User: A phenylalanine sits amid charged and polar side chains on a helix of my target, a DUF2508 domain-containing protein from Lactobacillaceae.

The target sequence is: MFGFNKRKDFKQIYDEELLKSINLLKRDWNQAQQTQMAVADVDDQIIAQTELAKQKYEFMYRQIRKRNLKNNWIQSNVYDH

The starting minibinder is: TFILKLSKLLKIAKNSSDDDDDFEEARKFVSVVMRLAKKSSSDTWRQVAKDLEEFLEIMLKVLEVDYDYD

Structure prediction before any mutation:
Amino acid sequence: MFGFNKRKDFKQIYDEELLKSINLLKRDWNQAQQTQMAVADVDDQIIAQTELAKQKYEFMYRQIRKRNLKNNWIQSNVYDH
Amino acid sequence: TFILKLSKLLKIAKNSSDDDDDFEEARKFVSVVMRLAKKSSSDTWRQVAKDLEEFLEIMLKVLEVDYDYD
């Protein structure tokens, strides 16, 4: 039981990486959506990139919510959608 | 490197027979990646896989810190 304290330090470091990444992932997904909507001839590559950007953002967002990470810019940005 | 990271994520997702939502989300991500690989040309997929490799490393770090791995 007492050995977990050092392992939690590693988990905290990765949570900070999640917070840094979330704004970039949101911008990437928004850009991919706009590109897909703007292209008259949507192909599988554009669809794949949009779905991938969505899954990246949704996974990261859920991890932040589950870990109860508090960050002013993340909470505000998420609710704008 | 991408294939290695994806294989590790699949291994983690398969080993989690528990009702852990983190591993369920990892399985959903892998499912989307596999569907996109089927729909993309080889050249297109190589570009997408390169962008994806960075994110897979983040997912592995998040999931593997909670559980031991080889």
């Amino acid at each position: 039981m007492f050995g977990f304290n050092k392992r939690k330090d590693f988990k905290q470091i990765y949570d900070e990486e999640l917070l840094k990444s979330i704004n970039l992932l949101k911008r990437d997904w928004n850009q991919a959506q706009q590109t897909q909507m703007a292209v008259a001839d949507v192909d599988d590559q554009i669809i794949a990139q949009t779905e991938l950007a969505k899954q990246k953002y949704e996974f990261m967002y859920r991890q932040i919510r589950k870990r109860n990470l508090k960050n002013n810019w993340i909470q505000s940005n998420v609710y704008d959608h | 490197t991408f294939i290695l990271k994806l294989s590790k994520l699949l291994k983690i997702a398969k080993n989690s027979s528990d009702d852990d939502d983190d591993f369920e989300e990892a399985r959903k991500f892998v499912s989307v990646v596999m569907r996109l690989a089927k729909k993309s040309s080889s050249d297109t997929w190589r570009q997408v896989a390169k962008d994806l490799e960075e994110f897979l490393e983040i997912m592995l770090k998040v999931l593997e810190v909670d559980y031991d791995y080889d």

How should I read the substitutions?

Advisor: Every structure and effect here is a model's prediction, untested by experiment. Each round is compared with the reference, the best design so far. Substitutions are always in the binder, and three-letter names denote target residues unless marked otherwise.

User: The first round changes aspartate 21, which grazes Lys66, to glutamate, and aspartate 70, which has no steady contact, to asparagine. Should this be avoided?

Advisor: Not necessarily; it's predicted to be neutral, so the reference stays. The glutamate grazes Arg62 instead, and position 70 remains free.

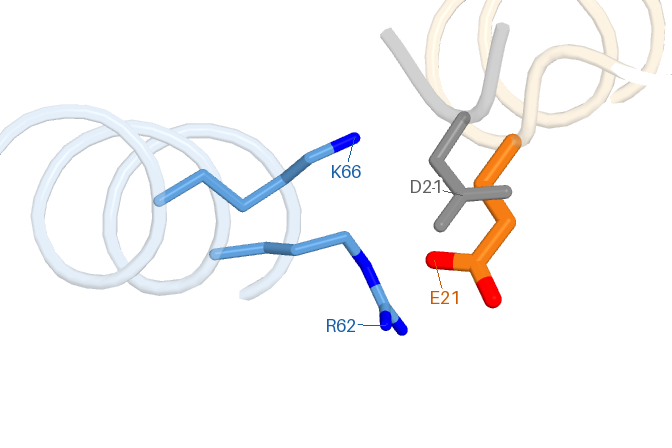
Aspartate 21 to glutamate beside Arg62 and Lys66, with the old side chain gray, the new one orange and target residues blue. Only one of the repeated predictions is pictured each time, with dashes for its possible hydrogen bonds; a bond that most other predictions lack is treated as absent in the text.

User: Glutamate 25 lies against Phe59, forms a salt bridge with Arg62 and hydrogen-bonds to Gln63; methionine 59 also touches Phe59. Is glutamate 25 to leucine with methionine 59 to valine a gain or a loss?

Advisor: Seemingly neither; a wash in the model. Leucine keeps the packing without the polar bonds, and valine touches Phe59 and Met60. Binder Asp21 now pairs with Arg62, perhaps compensating.

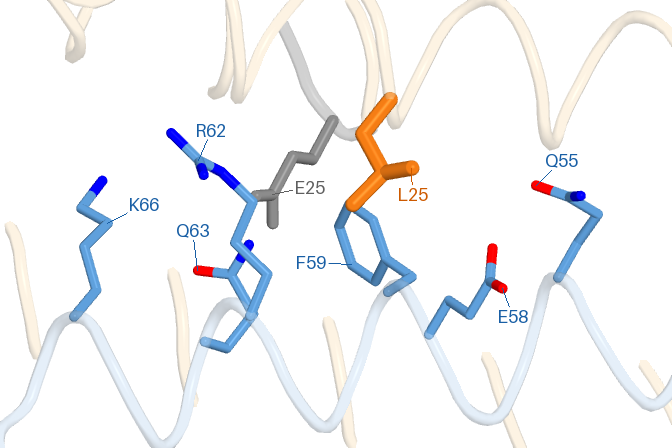
Glutamate 25 to leucine, with Phe59, Arg62 and Gln63.

User: Valine 62 rests on Leu18, and valine 65 on Phe10, Lys11 and Tyr14. Any binding penalty from valine 62 to glutamine with valine 65 to arginine?

Advisor: Yes, a predicted penalty. No reliable pose emerges, but long polar side chains plausibly suit this largely hydrophobic patch poorly.

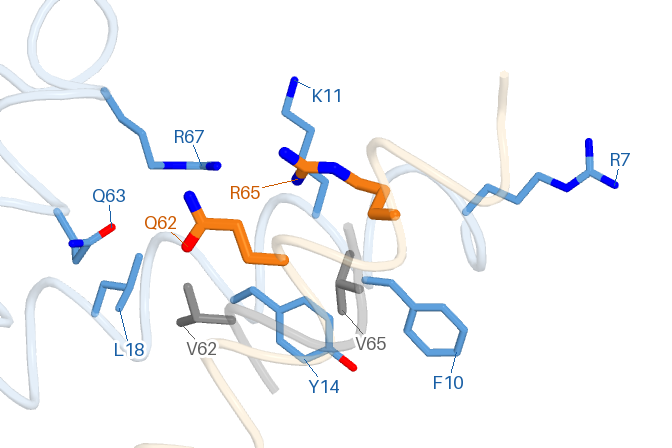
Valine 62 to glutamine and valine 65 to arginine, with Phe10, Tyr14 and Leu18.

User: Alanine 26 has no lasting contact, while binder Leu52 meets target Leu52. Should alanine 26 to glutamine with leucine 52 to alanine be avoided?

Advisor: Not necessarily; computed binding is about level. The variant's placement is uncertain, though, so this is weak evidence that the binder's leucine is dispensable.

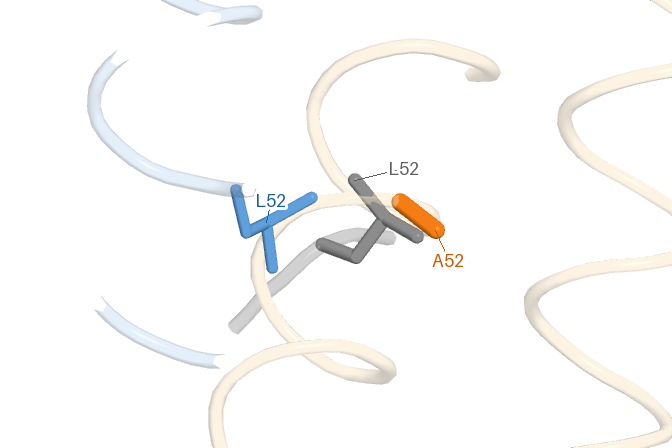
Leucine 52 to alanine, overlaid on the earlier pose beside target Leu52.

User: Threonine 44 hydrogen-bonds to Gln45, and phenylalanine 55 leans on Lys56, Phe59 and Met60. Is threonine 44 to glutamine with phenylalanine 55 to aspartate a gain or a loss?

Advisor: Seemingly neither, by prediction, and the starting design remains the reference. Replacing a packed ring with a charge looks costly, and there is no trustworthy pose to explain the tie.

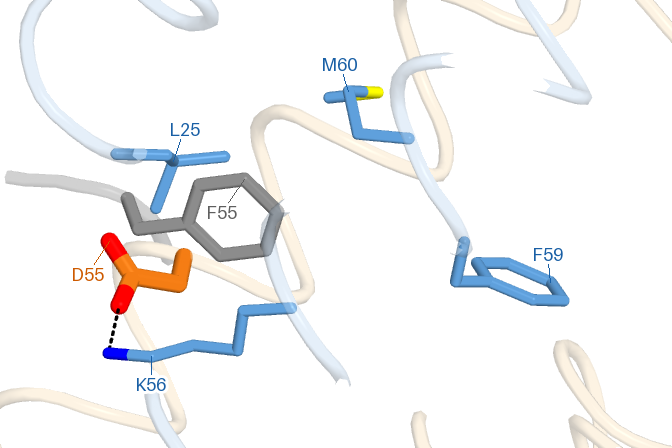
Phenylalanine 55 to aspartate, with Lys56, Phe59 and Met60.

User: Next come glutamine 47 to valine, aspartate 66 to asparagine and aspartate 68 to alanine. Position 47 brushes Gln45, 66 forms salt bridges with Lys11 and Arg67, and 68 brushes Arg7. Any penalty?

Advisor: None; it's a predicted bonus, and all three carry forward. The binder shifts, and the asparagine hydrogen-bonds to Gln63 and Arg67, while the valine and alanine make only glancing contacts. Binder Val62 now reaches Phe59. The new seating may explain the gain, but no single substitution can be credited.

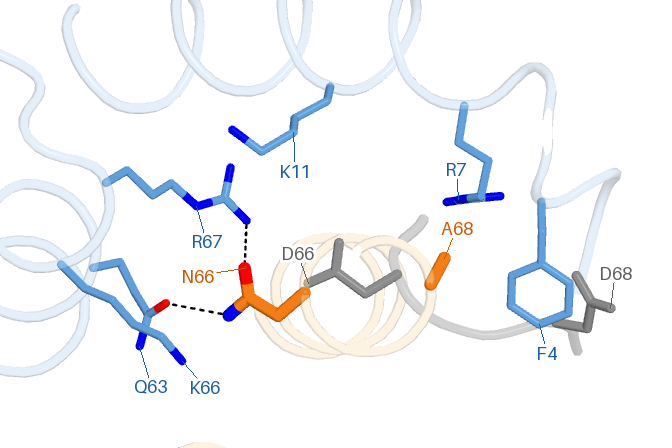
Aspartate 66 to asparagine and aspartate 68 to alanine, with Arg7, Gln63 and Arg67.

User: Glutamate 25 now contacts Phe59 and Arg62, leucine 36 touches Ala48, and lysine 61 lies on Tyr14. Should glutamate 25 to leucine, leucine 36 to phenylalanine and lysine 61 to leucine together be avoided?

Advisor: Yes, predicted binding drops, with no dependable pose. Losing the salt bridge to Arg62 may contribute, although the same leucine at 25 is tolerated in the second round.

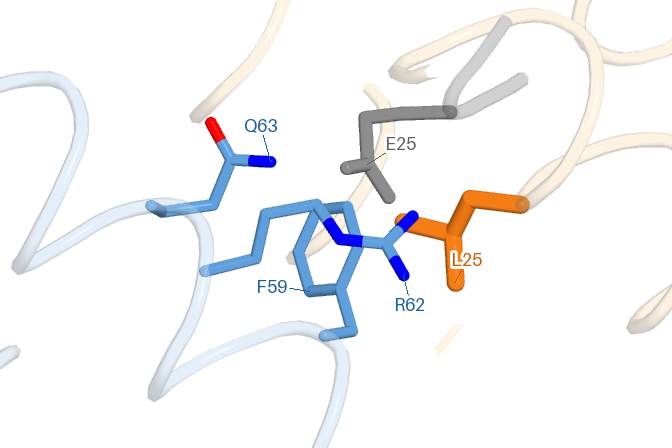
Glutamate 25 to leucine, with Phe59, Arg62 and Gln63.

User: Phenylalanine 55 presses on Lys56 and Phe59. Valine 62 touches Tyr14, Phe59 and Gln63, with backbone hydrogen bonds to Tyr14 and Arg67. Is phenylalanine 55 to glutamate with valine 62 to aspartate a gain or a loss?

Advisor: Seemingly a large loss in the model, which cannot place the binder confidently. Burying two acids against aromatic rings is probably expensive. Since an acid at 55 ties earlier, position 62 is the likelier cause, though it isn't isolated.

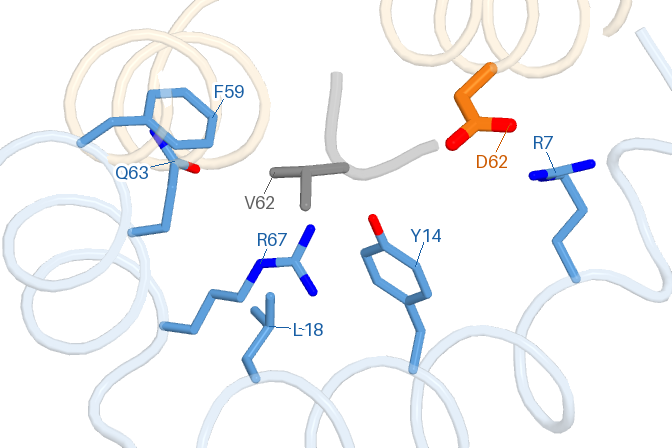
Valine 62 to aspartate, overlaid on the earlier pose with Tyr14, Phe59 and Gln63.

User: Any penalty from leucine 36 to phenylalanine alone, where the leucine touches Ala48?

Advisor: None; it's a computed bonus, and this becomes the reference. The ring spans Ala48, Glu51 and Leu52, probably covering more surface. The earlier triple's loss therefore seems to involve its other substitutions, or their combination.

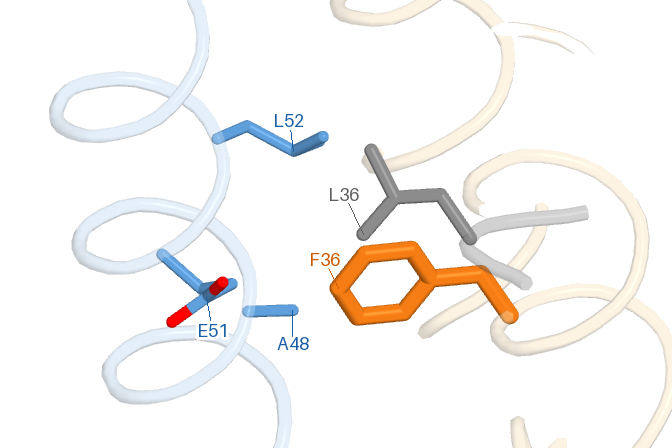
Leucine 36 to phenylalanine, with Ala48, Glu51 and Leu52.

User: Valine 32 skims Leu52 and Gln55, and arginine 35 forms a salt bridge with Glu51. Should valine 32 to serine with arginine 35 to methionine be avoided?

Advisor: Yes, expected binding drops sharply, and the pose is unresolved. Removing a charge pair while shrinking a nearby side chain may loosen the binder's second helix from the target.

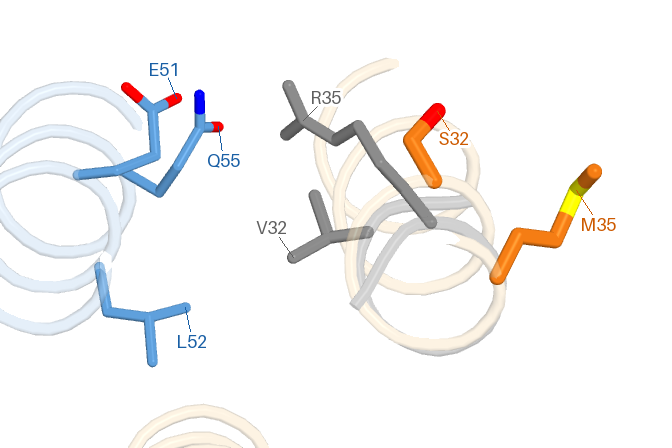
Valine 32 to serine and arginine 35 to methionine, overlaid on the earlier pose with Glu51, Leu52 and Gln55.

User: Glutamate 25 engages Phe59, Arg62 and Gln63, and tyrosine 69 rests on Lys11. Is glutamate 25 to aspartate with tyrosine 69 to lysine a gain or a loss?

Advisor: Seemingly a loss, as modelled. The pose shifts, and the shorter acid keeps Phe59 and Arg62 but loses its bond to Gln63. The new lysine sits near Lys11, so repulsion may also contribute.

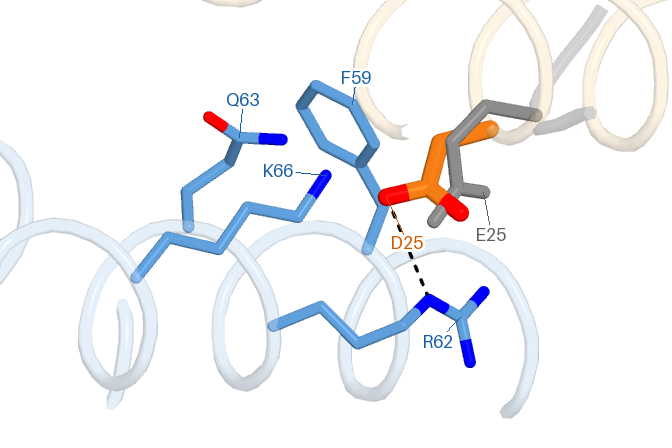
Glutamate 25 to aspartate, with Phe59, Arg62 and Gln63.

User: Aspartate 22 pairs with Lys66, glutamate 25 has those same three partners, and methionine 59 touches Phe59. Any penalty from aspartate 22 to glutamate, glutamate 25 to aspartate and methionine 59 to threonine?

Advisor: Yes, a large predicted penalty, without a credible pose. The charges are unchanged, so the acids' reach or thinner packing around Phe59 may be responsible.

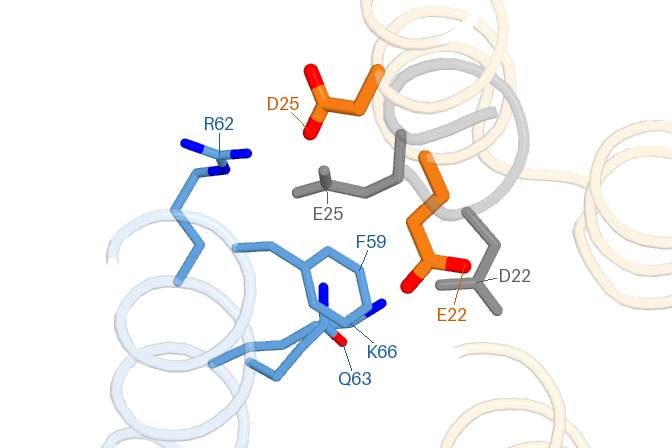
Aspartate 22 to glutamate and glutamate 25 to aspartate, overlaid on the earlier pose with Phe59, Arg62 and Lys66.

User: Valine 32 still only skims Leu52 and Gln55, while aspartate 51 lies against Leu52. Should valine 32 to threonine with aspartate 51 to asparagine be avoided?

Advisor: No, it boosts predicted binding, and both join the reference. In a shifted pose, both touch Leu52; threonine hydrogen-bonds to Gln55, and asparagine to Gln49 and Lys56. Adding hydrogen bonds with little change in size plausibly outweighs the lost salt bridge between binder Arg35 and target Glu51.

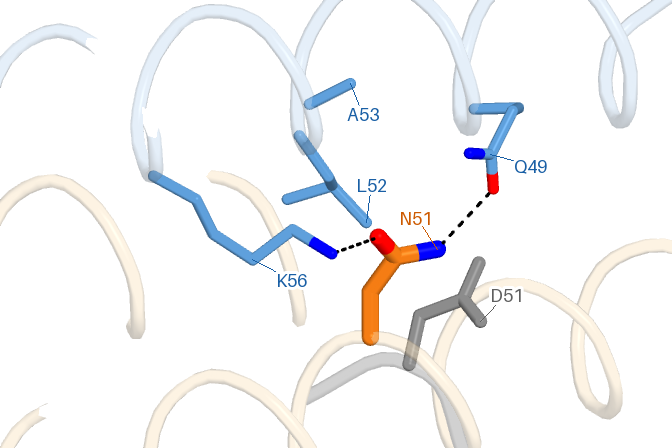
Aspartate 51 to asparagine, with Gln49, Leu52 and Lys56.

User: Glutamate 64 has no stable partner. Is glutamate 64 to alanine a gain or a loss?

Advisor: Seemingly a wash in the predictions, so it isn't kept. Alanine touches Tyr14, apparently too small a contact to matter.

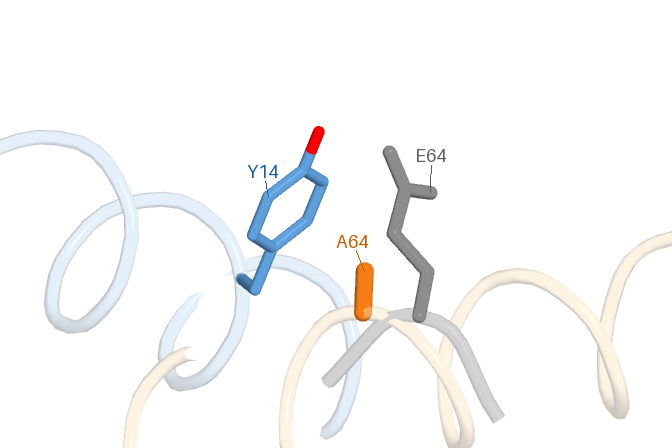
Glutamate 64 to alanine, with Tyr14.

User: Any penalty from lysine 8 to glutamate with aspartate 70 to asparagine? Neither old residue holds a target contact.

Advisor: None predicted, and no bonus either, so the reference stands. Position 8 stays clear and the asparagine merely grazes Arg7, suggesting both are peripheral.

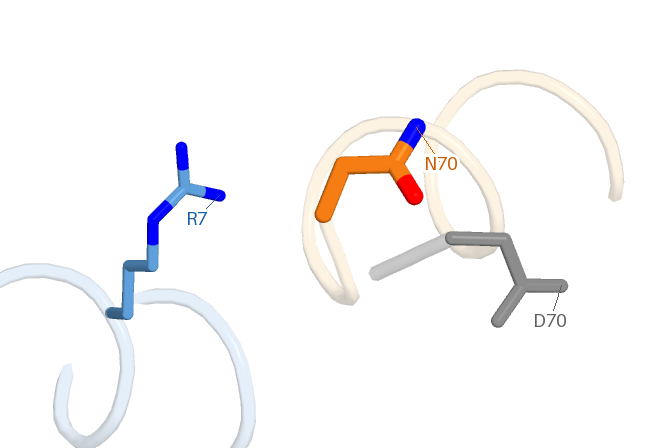
Aspartate 70 to asparagine, with Arg7.

User: Lysine 61 now touches Leu18 and hydrogen-bonds to Ser21, and valine 65 meets Tyr14, Leu18 and Arg67. Should lysine 61 to leucine with valine 65 to alanine be avoided?

Advisor: No, modelled binding improves, and both are kept. Leucine nestles against Tyr14, Glu17 and Leu18, while alanine retains Tyr14 and Leu18. A nonpolar side chain with a smaller neighbor may fit this patch more snugly. The same leucine appears in an earlier losing triple, so context may matter.

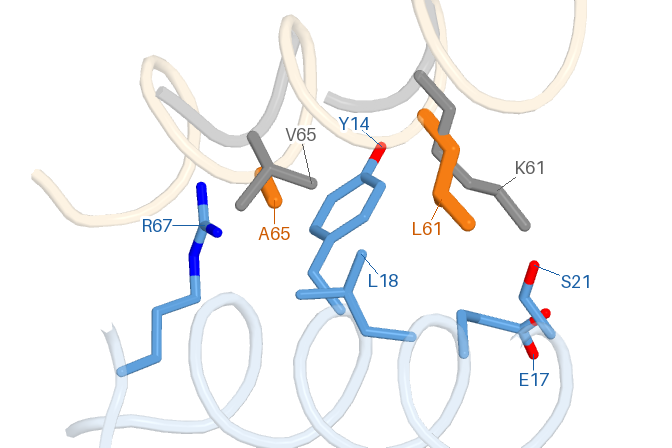
Lysine 61 to leucine and valine 65 to alanine, with Tyr14, Glu17 and Leu18.

User: Isoleucine 58 sits among Leu25, Lys56, Phe59 and Met60. Is isoleucine 58 to leucine a gain or a loss?

Advisor: Seemingly a loss in computed binding. Leucine keeps the other three contacts but loses Phe59, as do binder Asp22 and Glu25. The two side chains are isomers, so branching probably matters here.

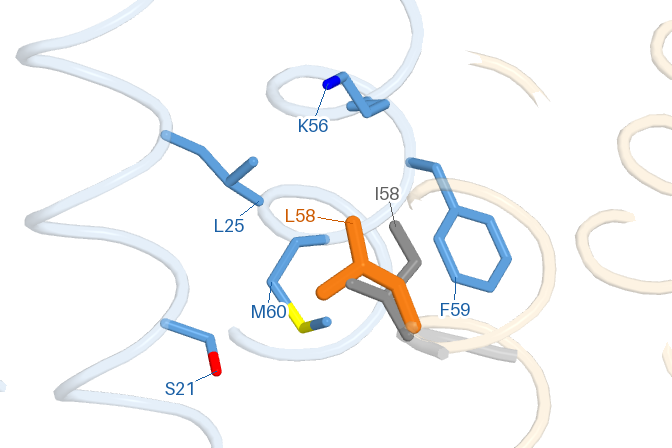
Isoleucine 58 to leucine, with Leu25, Lys56, Phe59 and Met60.

User: Aspartate 21 grazes Arg62, and tyrosine 69 rests on Lys11. Any penalty from aspartate 21 to glutamate with tyrosine 69 to aspartate?

Advisor: None expected, and no bonus either. The glutamate still just grazes Arg62. The new aspartate pairs with Arg67 but approaches Asp15, so attraction and repulsion may cancel.

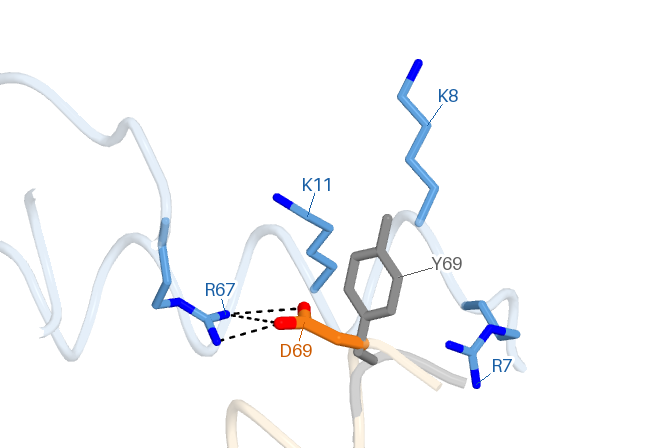
Tyrosine 69 to aspartate, with Lys11 and Arg67.

User: Which design is best overall?

Advisor: The current reference, predicted to bind far better than the start. It carries binder Thr32, Phe36, Val47, Asn51, Leu61, Ala65, Asn66 and Ala68, and its interface is modelled confidently.

Its sequence is: TFILKLSKLLKIAKNSSDDDDDFEEARKFVSTVMRFAKKSSSDTWRVVAKNLEEFLEIMLLVLEANYAYD

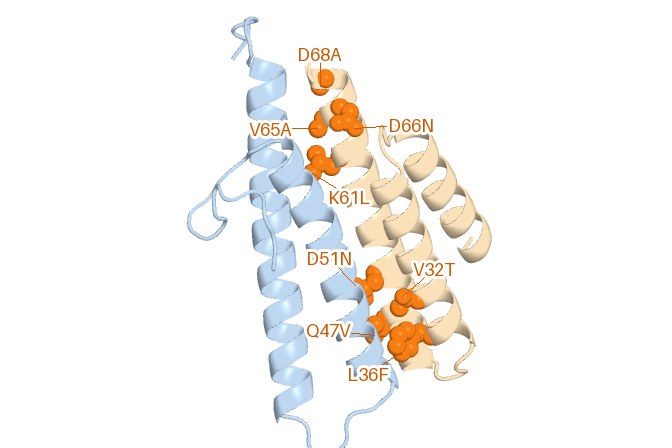
The final complex, with the target pale blue, the binder pale orange and side chains that differ from the start as orange spheres.

User: What does this target want from a binder?

Advisor: The predictions favor a hydrophobic center around target Phe59 and Met60, supplied by binder Phe55, Ile58, Met59 and Val62. On one side, they favor an aromatic ring at 36 over Ala48; on the other, leucine at 61 together with alanine at 65 against Tyr14 and Leu18.

Around that packing, they favor neutral hydrogen-bonding groups, though each arrives alongside other substitutions: threonine at 32 for Gln55, asparagine at 51 for Gln49 and Lys56, and asparagine at 66 for Arg67. Binder Asp22 and Glu25 supply the acids for target Arg62 and Lys66.

They disfavor leucine at 58, and combinations that put polar or charged residues at 62, shorten the acid at 25, or pair serine at 32 with methionine at 35.